# Reading a Designed Interface: A Minibinder on a Bacterial SgcJ/EcaC Family Protein

The target is a bacterial protein annotated as an SgcJ/EcaC family oxidoreductase, and the sequence shown may be one domain of it.

Target sequence: MSTLTKQVEGQLDRWFAALKTCDPAKVTDLYAEDAILLSTLKGDVKKGHGKIHAYFKGAFLPMHPIGKAVEEHTRVIGGTAVNSGLYSFKIDGKDGKRATVQARYTFVYQWLGNDWKIVEHHSSLNPEG

The binder is a 63-residue minibinder that meets the target through an N-terminal loop and two helices.

Starting binder sequence: LKNKGGTYEDMTEEELLERAMEYFRDAEEIGDEGESEYDEFIAMAILQILRKKIRERRARNAQ

Structure prediction before any mutation:
């Protein structure tokens, strides 16, 4: 396993850790400035930090998500890495009840300066649960 | 959110369906980005749970 592969394998855990802070700036900092997010349920494409920050602040972080990887596959191709798989979240409803939900994801990272940054993120609910 | 009443997984099929519909209606009334996506996400998570319960019940009844 290459040193680059090991560096990329920790990036999903960094993303989960950032979610746990419930700070939209810390989550957004993991994305490149021109990153594209295709969030789970809205049809609009969220391009750039402004829209990504608004999504996490207004939609996802209020659920207090606690995430973990269920299955992940990482490939490193030059300066680009792709991590695809399944993650699950424990999330809060507005009535104080909790749910566990599974989703499918792809993260694409680029090495930008001294760190891997998310340049593409696609998330969809797992239709089979 | 303190002293929650448990999980959606503990609810009945009828309660889950009604609850998901409440979230969908709330999302439609909001109508805009951000907060409506929260309601939609929860509604869809509840439907995942409901689908699992229906499949489990059908498996029991098929035996």
């Amino acid at each position: 396993m290459s040193t680059l592969t090991k560096q990329v394998e920790g990036q999903l855990d960094r993303w989960f850790a950032a979610l746990k802070t419930c700070d939209p700036a810390k989550v957004t900092d993991l994305y490149a400035e021109d990153a594209i997010l295709l969030s789970t349920l809205k049809g609009d494409v969220k391009k750039g930090h402004g829209k990504i920050h608004a999504y996490f602040k207004g939609a996802f972080l209020p659920m207090h998500p606690i995430g973990k990887a269920v299955e992940e596959h990482t490939r490193v191709i030059g300066g680009t890495a792709v991590n695809s798989g399944l993650y699950s979240f424990k999330i809060d409803g507005k009535d104080g009840k909790r749910a566990t939900v599974q989703a499918r994801y792809t993260f694409v990272y680029q090495w930008l300066g001294n760190d891997w940054k998310i340049v593409e993120h696609h998330s969809s609910l797992n239709p089979e649960g | 959110l303190k002293n929650k009443g448990g999980t959606y997984e503990d609810m009945t099929e009828e309660e889950l369906l009604e609850r998901a519909m409440e979230y969908f209606r709330d999302a439609e009334e909001i109508g805009d980005e951000g907060e409506s996506e929260y309601d939609e996400f929860i509604a869809m998570a509840i439907l995942q749970i409901l689908r699992k319960k229906i499949r489990e019940r059908r498996a029991r009844n098929a035996q």

Nothing here comes from the bench: structures and binding effects alike are computational predictions.

The site has three parts. The target's strands supply Lys90 to Gly93, Gly96 to Gln102, and Leu125. A target helix adds Tyr55 and the stretch from Gly58 to Met63. Loops around Thr40 to Lys42, Lys94 to Asp95, and Asn126 to Gly129 form the rim. Oily residues such as the target's Leu41, Phe60, Met63, Ile91 and Val101 lie among basic ones, notably Lys42, Lys90, Lys94, Lys97 and Arg98.

In the starting model, the binder's loop runs along the target's Lys97 to Thr100, with the binder's Tyr8 at its center. Helix 1 reaches the target's Lys94 and Asp95. Helix 2 covers the oily patch with Phe41, Ile42, Met44 and Ala45, while its polar residues reach the rim. Each mutant below is compared with the parent sequence, meaning the best design so far.

## 1. Tyr8 to Phe, Phe41 to Ala, Arg51 to Glu

Probably, this triple change leaves the binder binding the target much less tightly, so the parent sequence stays. In the parent, loop residue Tyr8 rests on the target's Gly93, Asp95 and Lys97 to Ala99, and its side chain hydrogen-bonds to the target's Asp95. On helix 2, Phe41 fills the oily patch between the target's Leu41, Phe60 and Met63, and Arg51 hydrogen-bonds to the backbone of the target's Pro127. The mutant has no reliably predicted bound arrangement, so its new contacts can't be read. The smaller Ala41 probably fills the oily patch poorly, but three changes arrive together and none can be singled out.

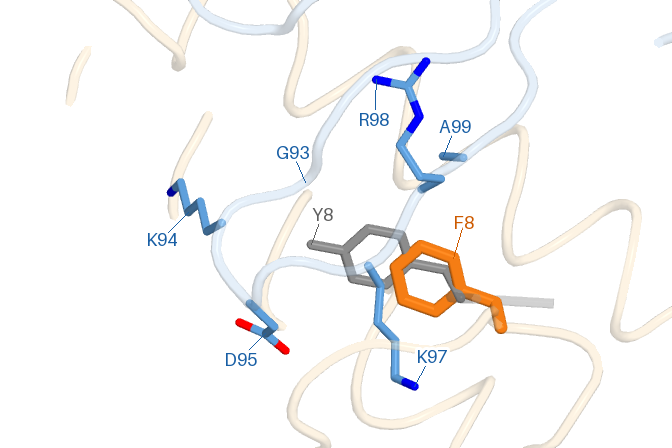
The target bound by the Tyr8 to Phe variant, with the old side chain in gray, the new one in orange, and the target's Gly93, Lys94, Asp95, Lys97, Arg98 and Ala99 in blue. Each close-up shows one of several predicted models, with close polar atoms joined by dashes; the text counts only contacts that most of the models share.

## 2. Tyr8 to Asp, Tyr23 to Gln, Ile49 to Lys

What these three changes do, basically, is reduce predicted binding by a large margin, and the parent sequence is kept. Tyr8 has the loop contacts just described. Tyr23, on helix 1, lies against the target's Lys94 and hydrogen-bonds to its backbone, while Ile49, on helix 2, only grazes the target's Ala99. Once more the model can't place the mutant with confidence. Asp8 brings a negative charge near the target's Lys97 and Arg98, which might sound helpful, but it gives up an aromatic ring. That loss may matter, though the trial can't separate it from the other two changes.

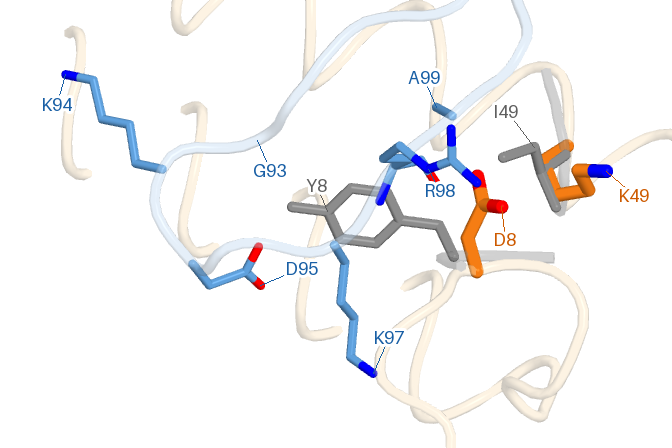
The Tyr8 to Asp and Ile49 to Lys variant laid onto the earlier design's pose, with the target's Gly93, Lys94, Asp95, Lys97, Arg98 and Ala99 drawn.

## 3. Asp32 to Ile

When Asp32 to Ile is introduced, the modelled complex with the target is no different, to within a small margin. The parent sequence carries on unchanged. Residue 32 sits in the loop between the helices and has no steady target contact either before or after. Elsewhere, the binder's Lys52 loses its contact with the target's Gly129. A neutral result is what one would expect from a residue that doesn't touch its partner.

## 4. Met44 to Leu

Binding to the target under Met44 to Leu is, by prediction, about as well preserved as in the parent sequence, which remains the reference. Residue 44 is on helix 2, where Met lies against the target's Leu41 and Leu125. Leu44 touches the same two residues. Both side chains are oily and similar in size, so the swap probably keeps the local chemistry intact. The binder's Lys52 again loses its contact with the target's Gly129, without any clear penalty.

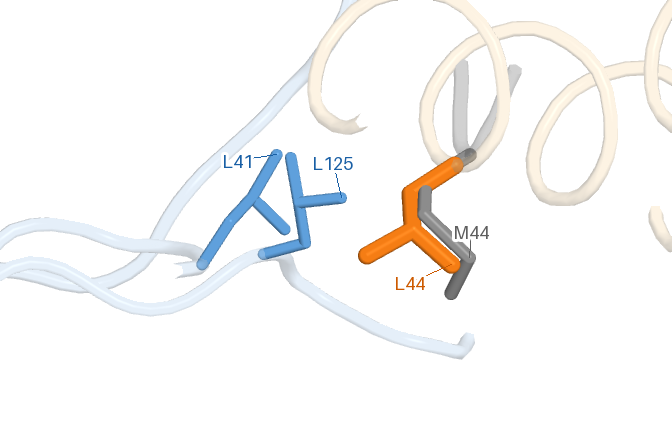
The target bound by the Met44 to Leu variant, with the target's Leu41 and Leu125 drawn.

## 5. Arg19 to Ser, Gln48 to Met

Probably, this pair of changes leaves the binder binding the target less tightly, and the parent sequence is retained. On helix 1, Arg19 forms a salt bridge with the target's Asp95; Ser19 makes no steady contact. On helix 2, Gln48 hydrogen-bonds to the backbones of the target's Gln102 and Asn126 and rests on Gly129. Met48 merely brushes the target's Asn126 and Pro127. The binder's Tyr38 gains contact with the target's Ala59 and a hydrogen bond to the backbone of Lys94, but this doesn't make up the difference. Met can't replace Gln's hydrogen bonds, a plausible part of the loss, though the Arg19 change could contribute too.

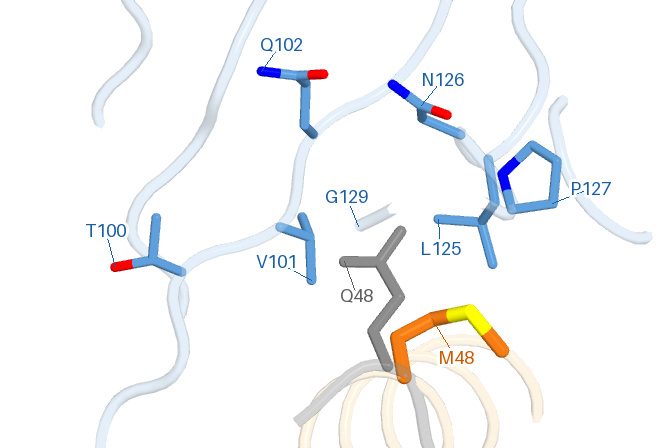
The target bound by the Gln48 to Met variant, with the target's Thr100, Val101, Gln102, Leu125, Asn126, Pro127 and Gly129 drawn.

## 6. Glu33 to Asn, Glu35 to Arg, Glu37 to Leu

What this helix 2 triple does, basically, is reduce predicted binding, so the parent sequence stands. Glu33 lies near the target's Asp44, a like charge, and Asn33 has no steady contact. Residue 35 touches the target only lightly in either form. Glu37 does more: it forms a salt bridge with the target's Lys46, hydrogen-bonds to Ser39, and rests on Lys42, Tyr55 and Ala59. Leu37 keeps only the contacts with Lys42 and Ala59. Losing a negative charge beside target lysines probably hurts, even though the binder's Asp32 gains a salt bridge with the target's Lys42. The three changes remain entangled.

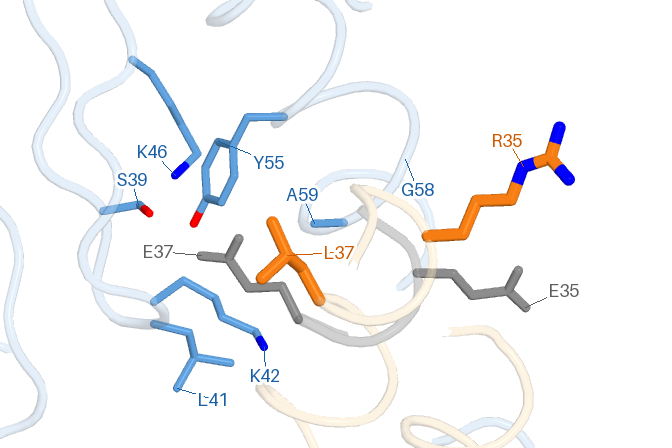
The target bound by the Glu37 to Leu and Glu35 to Arg variant, with the target's Ser39, Leu41, Lys42, Lys46, Tyr55, Gly58 and Ala59 drawn.

## 7. Leu1 to Met, Tyr8 to Ser

When Leu1 to Met and Tyr8 to Ser are introduced, the modelled complex with the target is much weaker. The parent sequence is kept. Leu1, at the start of the loop, makes only slight contact with the target's Lys94, whereas Tyr8 has its broad contact with the target's Gly93 to Ala99 stretch. No dependable bound model emerges for the mutant. Ser is far smaller than Tyr and has no ring to cover that surface, a likely factor, though Leu1 changes as well.

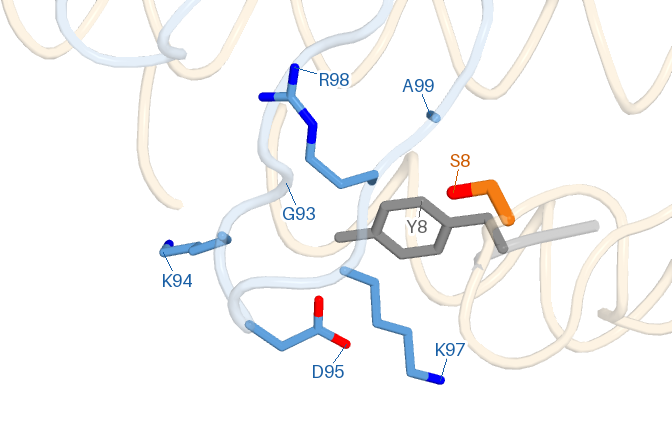
The target bound by the Tyr8 to Ser variant, with the target's Gly93, Lys94, Asp95, Lys97, Arg98 and Ala99 drawn.

## 8. Ile49 to Thr, Lys52 to Leu

Binding to the target under this helix 2 pair is impaired, according to the prediction, and the parent sequence goes forward. Ile49 lightly touches the target's Ala99; Thr49 shifts to an equally light touch on Thr100. Lys52 rests on the target's Gly129, while Leu52 has only slight contact with Glu128. In the loop, the binder's Glu9 also loses its hydrogen bond to the backbone of the target's Thr100. These are small differences, and they don't fully explain the drop or show which change causes it.

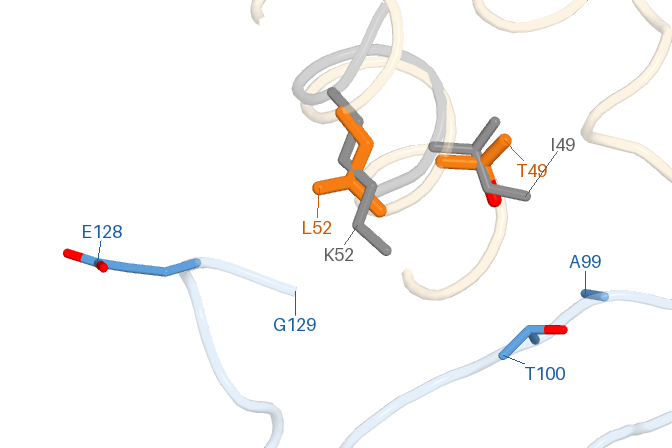
The target bound by the Lys52 to Leu and Ile49 to Thr variant, with the target's Ala99, Thr100, Glu128 and Gly129 drawn.

## 9. Tyr8 to Arg

Probably, Tyr8 to Arg leaves the binder binding the target much less tightly, and the parent sequence remains in place. This time residue 8 changes alone, so the predicted loss belongs to it. Tyr8 contributes a ring against the target's Lys97, Arg98 and Ala99 and a hydrogen bond to Asp95. With Arg8, the model finds no trustworthy bound arrangement. Arg could in principle pair with the target's Asp95, but it also places a positive charge near Lys97 and Arg98, which probably repel it.

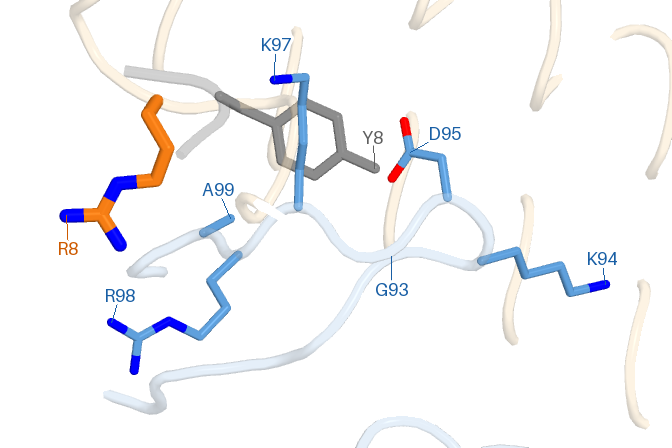
The Tyr8 to Arg variant laid onto the earlier design's pose, with the target's Gly93, Lys94, Asp95, Lys97, Arg98 and Ala99 drawn.

## 10. Tyr8 to Asn

What Tyr8 to Asn does, basically, is reduce predicted binding by a large margin; the parent sequence is untouched. This is another single change at the center of the loop, and again no convincing bound model results. Asn is uncharged and can form hydrogen bonds, so repulsion can't be the explanation here. What it lacks is the size and aromatic ring that Tyr spreads over the target's surface, and that is the likelier cause.

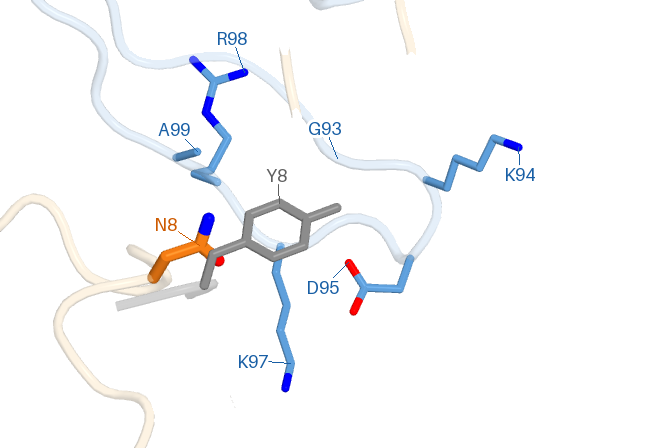
The target bound by the Tyr8 to Asn variant, with the target's Gly93, Lys94, Asp95, Lys97, Arg98 and Ala99 drawn.

## 11. Arg19 to Leu, Tyr38 to Arg

When Arg19 to Leu and Tyr38 to Arg are introduced, the modelled complex with the target is not clearly different. The parent sequence is therefore retained. On helix 1, Leu19 gives up the salt bridge with the target's Asp95 and merely skims it. On helix 2, Tyr38 touches the target's Pro62, Met63 and Lys94 and hydrogen-bonds to the backbone of Asp92. Arg38 keeps those three neighbors and adds Ala59, but sits close to the like-charged Lys94. Arg's long side chain may preserve enough contact to offset the losses, though the two changes could also be balancing each other.

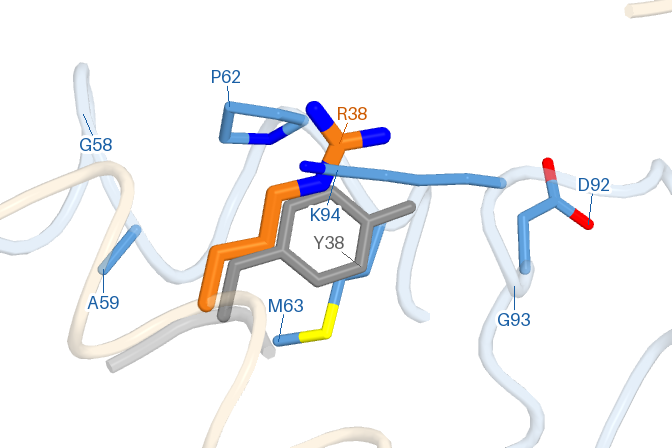
The target bound by the Tyr38 to Arg variant, with the target's Gly58, Ala59, Pro62, Met63, Asp92, Gly93 and Lys94 drawn.

## 12. Thr7 to Glu, Ser36 to Arg

Binding to the target under Thr7 to Glu with Ser36 to Arg is improved, by prediction, and this mutant becomes the new parent sequence. Thr7, in the loop beside Tyr8, has only light contact with the target's Lys97 and Arg98. Glu7 forms a salt bridge with the target's Lys90. On helix 2, Ser36 loses its hydrogen bond to the target's Lys42, and Arg36 finds no steady contact in exchange. The new pairing of opposite charges at residue 7 is the more plausible source of the gain, but the two changes are not tested apart.

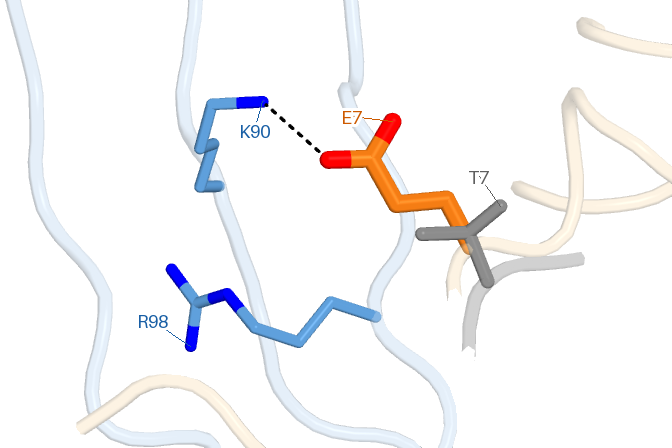
The target bound by the Thr7 to Glu variant, with the target's Lys90 and Arg98 drawn.

## 13. Ile42 to Met

Probably, Ile42 to Met leaves the binder binding the target more tightly, and the change is carried into the parent sequence. Residue 42 is on helix 2, against the target's Ile91 and Gly93, and Met42 touches the same pair. Around it, the binder's Glu33 gains a salt bridge with the target's Lys42, and Glu37 and Ala45 gain contacts with Tyr55 and Val101. Asp39 loses its contact with the target's Lys94. Met's unbranched, flexible chain may suit the spot, but its own contacts don't account for the gain.

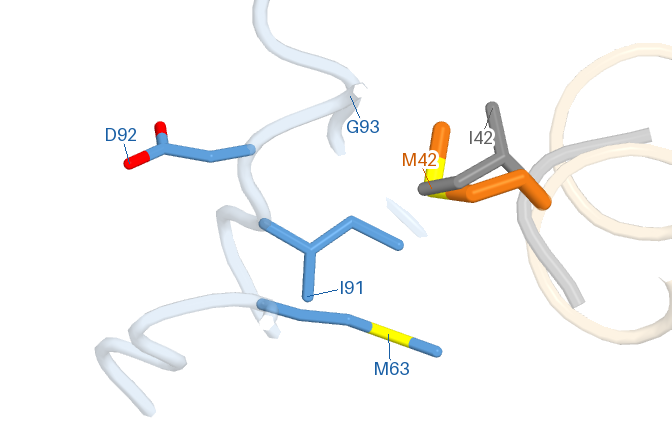
The target bound by the Ile42 to Met variant, with the target's Met63, Ile91, Asp92 and Gly93 drawn.

## 14. Tyr38 to Gly

What Tyr38 to Gly does, basically, is leave predicted binding about as it was, so the parent sequence holds. Gly has no side chain to speak of: the contacts with the target's Pro62 and Lys94 and the hydrogen bond to the backbone of Asp92 all go, leaving a faint touch on Ala59 and Met63. Meanwhile the binder's Glu35 gains a salt bridge with the target's Lys94, Asp39 rests on that same lysine, and Met42 reaches Met63. These gains may compensate, which suggests that Tyr38 is dispensable despite its many contacts.

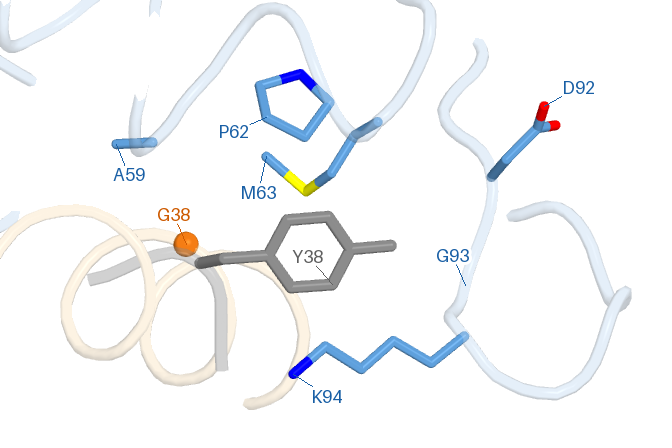
The target bound by the Tyr38 to Gly variant, with the target's Ala59, Pro62, Met63, Asp92, Gly93 and Lys94 drawn.

## 15. Ile30 to Thr, Tyr38 to Gln, Arg51 to Gln

When these three changes are introduced, the modelled complex with the target is tighter, and all three enter the parent sequence. Ile30, in the loop between the helices, goes from a slight touch on the target's Lys94 to no steady contact. Gln38 rests on the target's Ala59, Pro62 and Met63 and hydrogen-bonds to the backbone of Gly58. Gln51 gives up Arg51's hydrogen bond to the backbone of the target's Pro127. On helix 1, the binder's Asp26 gains a salt bridge with the target's Lys94. Gln38 combines polarity with enough length to keep contact, which may help, but the gain belongs to the set.

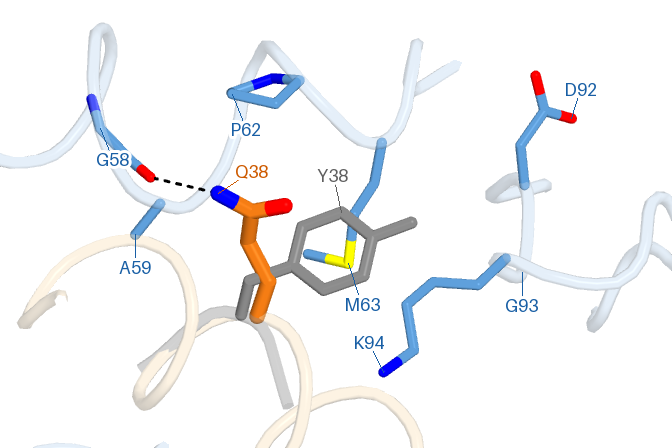
The target bound by the Tyr38 to Gln variant, with the target's Gly58, Ala59, Pro62, Met63, Asp92, Gly93 and Lys94 drawn.

## 16. Ala45 to Asn

Binding to the target under Ala45 to Asn is badly impaired in the prediction, and the parent sequence is kept. Ala45, on helix 2, sits lightly against the target's Ile91, Ala99 and Val101. Asn45 presses on Val101, while its neighbors lose ground: Met42 leaves the target's Gly93, Met44 leaves Leu125, and Gln48 loses its hydrogen bond to the backbone of Gln102. Asn is larger and polar, and probably fits poorly among these small, oily residues.

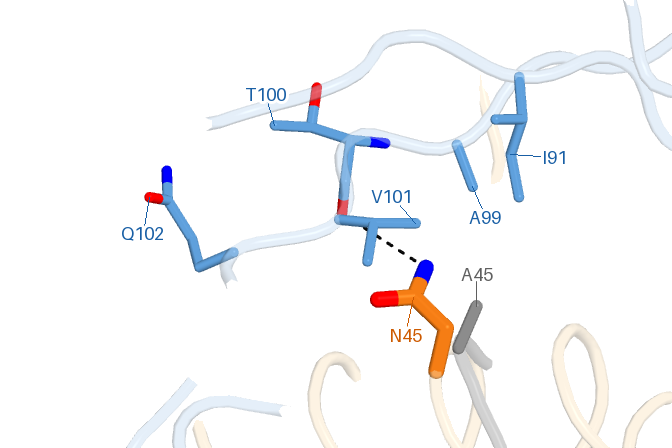
The target bound by the Ala45 to Asn variant, with the target's Ile91, Ala99, Thr100, Val101 and Gln102 drawn.

## 17. Lys4 to Gln, Phe41 to Ile

Probably, this pair of changes leaves the binder binding the target about as tightly, so the parent sequence is unchanged. Residue 4, in the loop, makes only slight contact in either form. On helix 2, Phe41 touches the target's Thr40, Leu41, Phe60, Met63, Ile91 and Val101, whereas Ile41 keeps only Leu41 and Met63. The binder's Met42 adds contacts with the target's Met63 and Ala99, and Glu37 regains Tyr55. Ile is smaller than Phe but still oily, which may be enough for this patch.

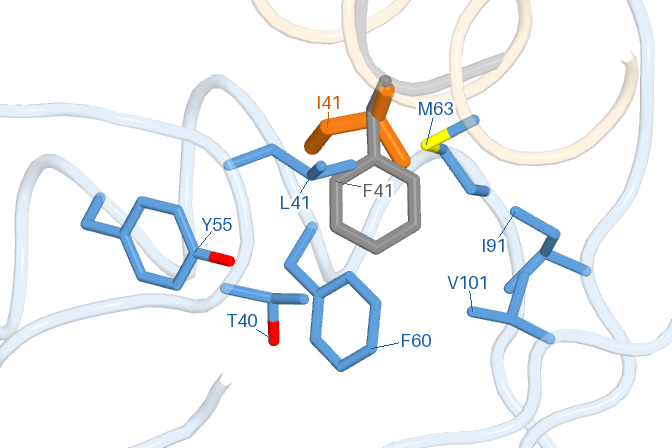
The target bound by the Phe41 to Ile variant, with the target's Thr40, Leu41, Tyr55, Phe60, Met63, Ile91 and Val101 drawn.

## 18. Glu7 to Val, Tyr8 to Phe, Gln51 to Leu

What this triple does, basically, is reduce predicted binding, and the parent sequence is retained. In the loop, Val7 loses the salt bridge with the target's Lys90. Phe8 keeps its ring on the target's Lys97, Arg98 and Ala99 but loses the hydrogen bond to Asp95. On helix 2, Leu51 gains contact with the target's Glu128, yet nearby Arg55 loses its hydrogen bond to that residue's backbone. Neither Val nor Phe can replace the polar interactions given up, a likely part of the loss, though the shares can't be divided.

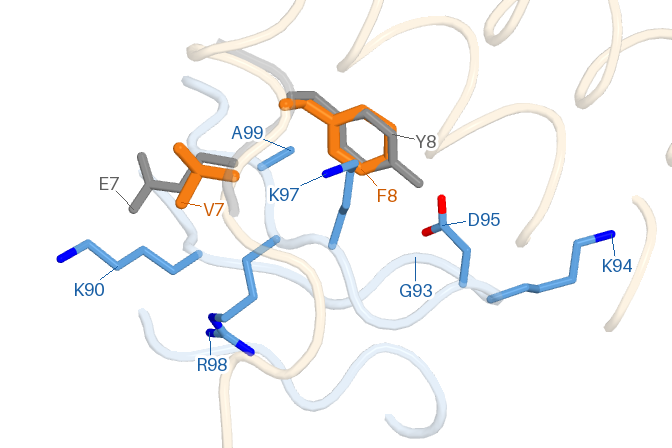
The target bound by the Tyr8 to Phe and Glu7 to Val variant, with the target's Lys90, Gly93, Lys94, Asp95, Lys97, Arg98 and Ala99 drawn.

## 19. Tyr8 to Ser

When Tyr8 to Ser is introduced alone, the modelled complex with the target is weaker, and the parent sequence stays. Here the model does retain a bound arrangement. Ser8 hydrogen-bonds to the backbone of the target's Arg98 and touches Ala99, but loses the hydrogen bond to Asp95 and the contact with Lys97. The binder's Glu9 gains a hydrogen bond to the target's Thr100, which doesn't rescue the result. Ser probably is too small to replace the ring's coverage.

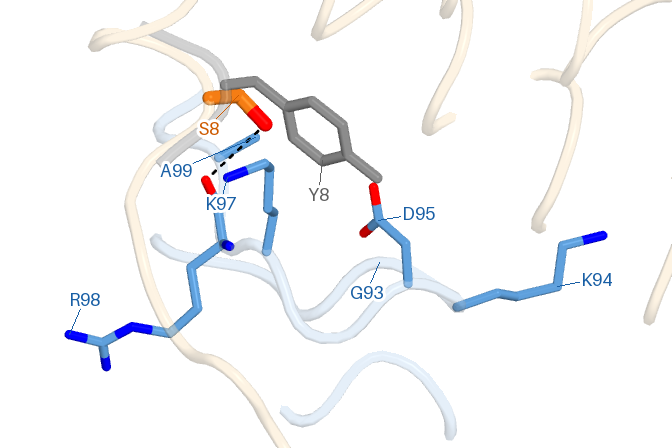
The target bound by the Tyr8 to Ser variant, with the target's Gly93, Lys94, Asp95, Lys97, Arg98 and Ala99 drawn.

## The best design and what this target wants

The overall best is the mutant from trial 15, which carries Thr7 to Glu, Ile30 to Thr, Ser36 to Arg, Tyr38 to Gln, Ile42 to Met and Arg51 to Gln. It is predicted to bind far better than the starting design.

Final binder sequence: LKNKGGEYEDMTEEELLERAMEYFRDAEETGDEGEREQDEFMAMAILQILQKKIRERRARNAQ

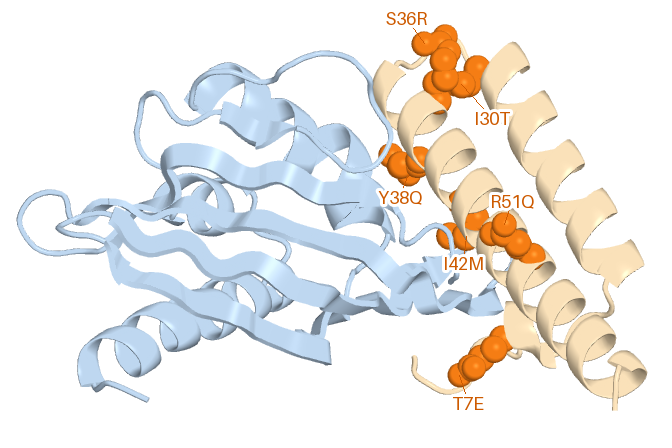
The whole final complex, with the target in pale blue, the binder in pale orange, and the side chains that differ from the start as orange spheres.

The predictions favor a binder that keeps Tyr at position 8. Arg, Asn and Ser each weaken the modelled complex when tried alone, and Phe and Asp appear only in mutants that lose ground. A ring with a polar tip suits the target's surface from Asp95 to Ala99. Next to it, an acidic residue at position 7 is favored for reaching the target's Lys90, though its gain came alongside another change and its loss alongside two.

On helix 2, the predictions favor oily side chains facing the target's Leu41, Met63, Ile91 and Val101. Met at 42 has the clearest support, Met or Leu serves at 44, and Phe or Ile seems acceptable at 41. Position 45 should stay small and nonpolar, since Asn there is costly. Gln at 48 looks worth keeping for its hydrogen bonds to the target's backbone, and Glu at 37 for its place near the target's lysines, but both lessons come from combined changes.

Position 38 is forgiving: Gly is neutral alone, Arg is neutral in a pair, and Gln belongs to an improved set. A long list of contacts, then, doesn't prove that a residue matters. Position 32 has no steady contact and tolerates Ile, while the contact between the binder's Lys52 and the target's Gly129 comes and goes without clear cost.

What the predictions advise against is shrinking or charging position 8, putting a bulkier polar group at 45, and trading hydrogen bonds or salt bridges for oily side chains at the rim without testing each swap alone.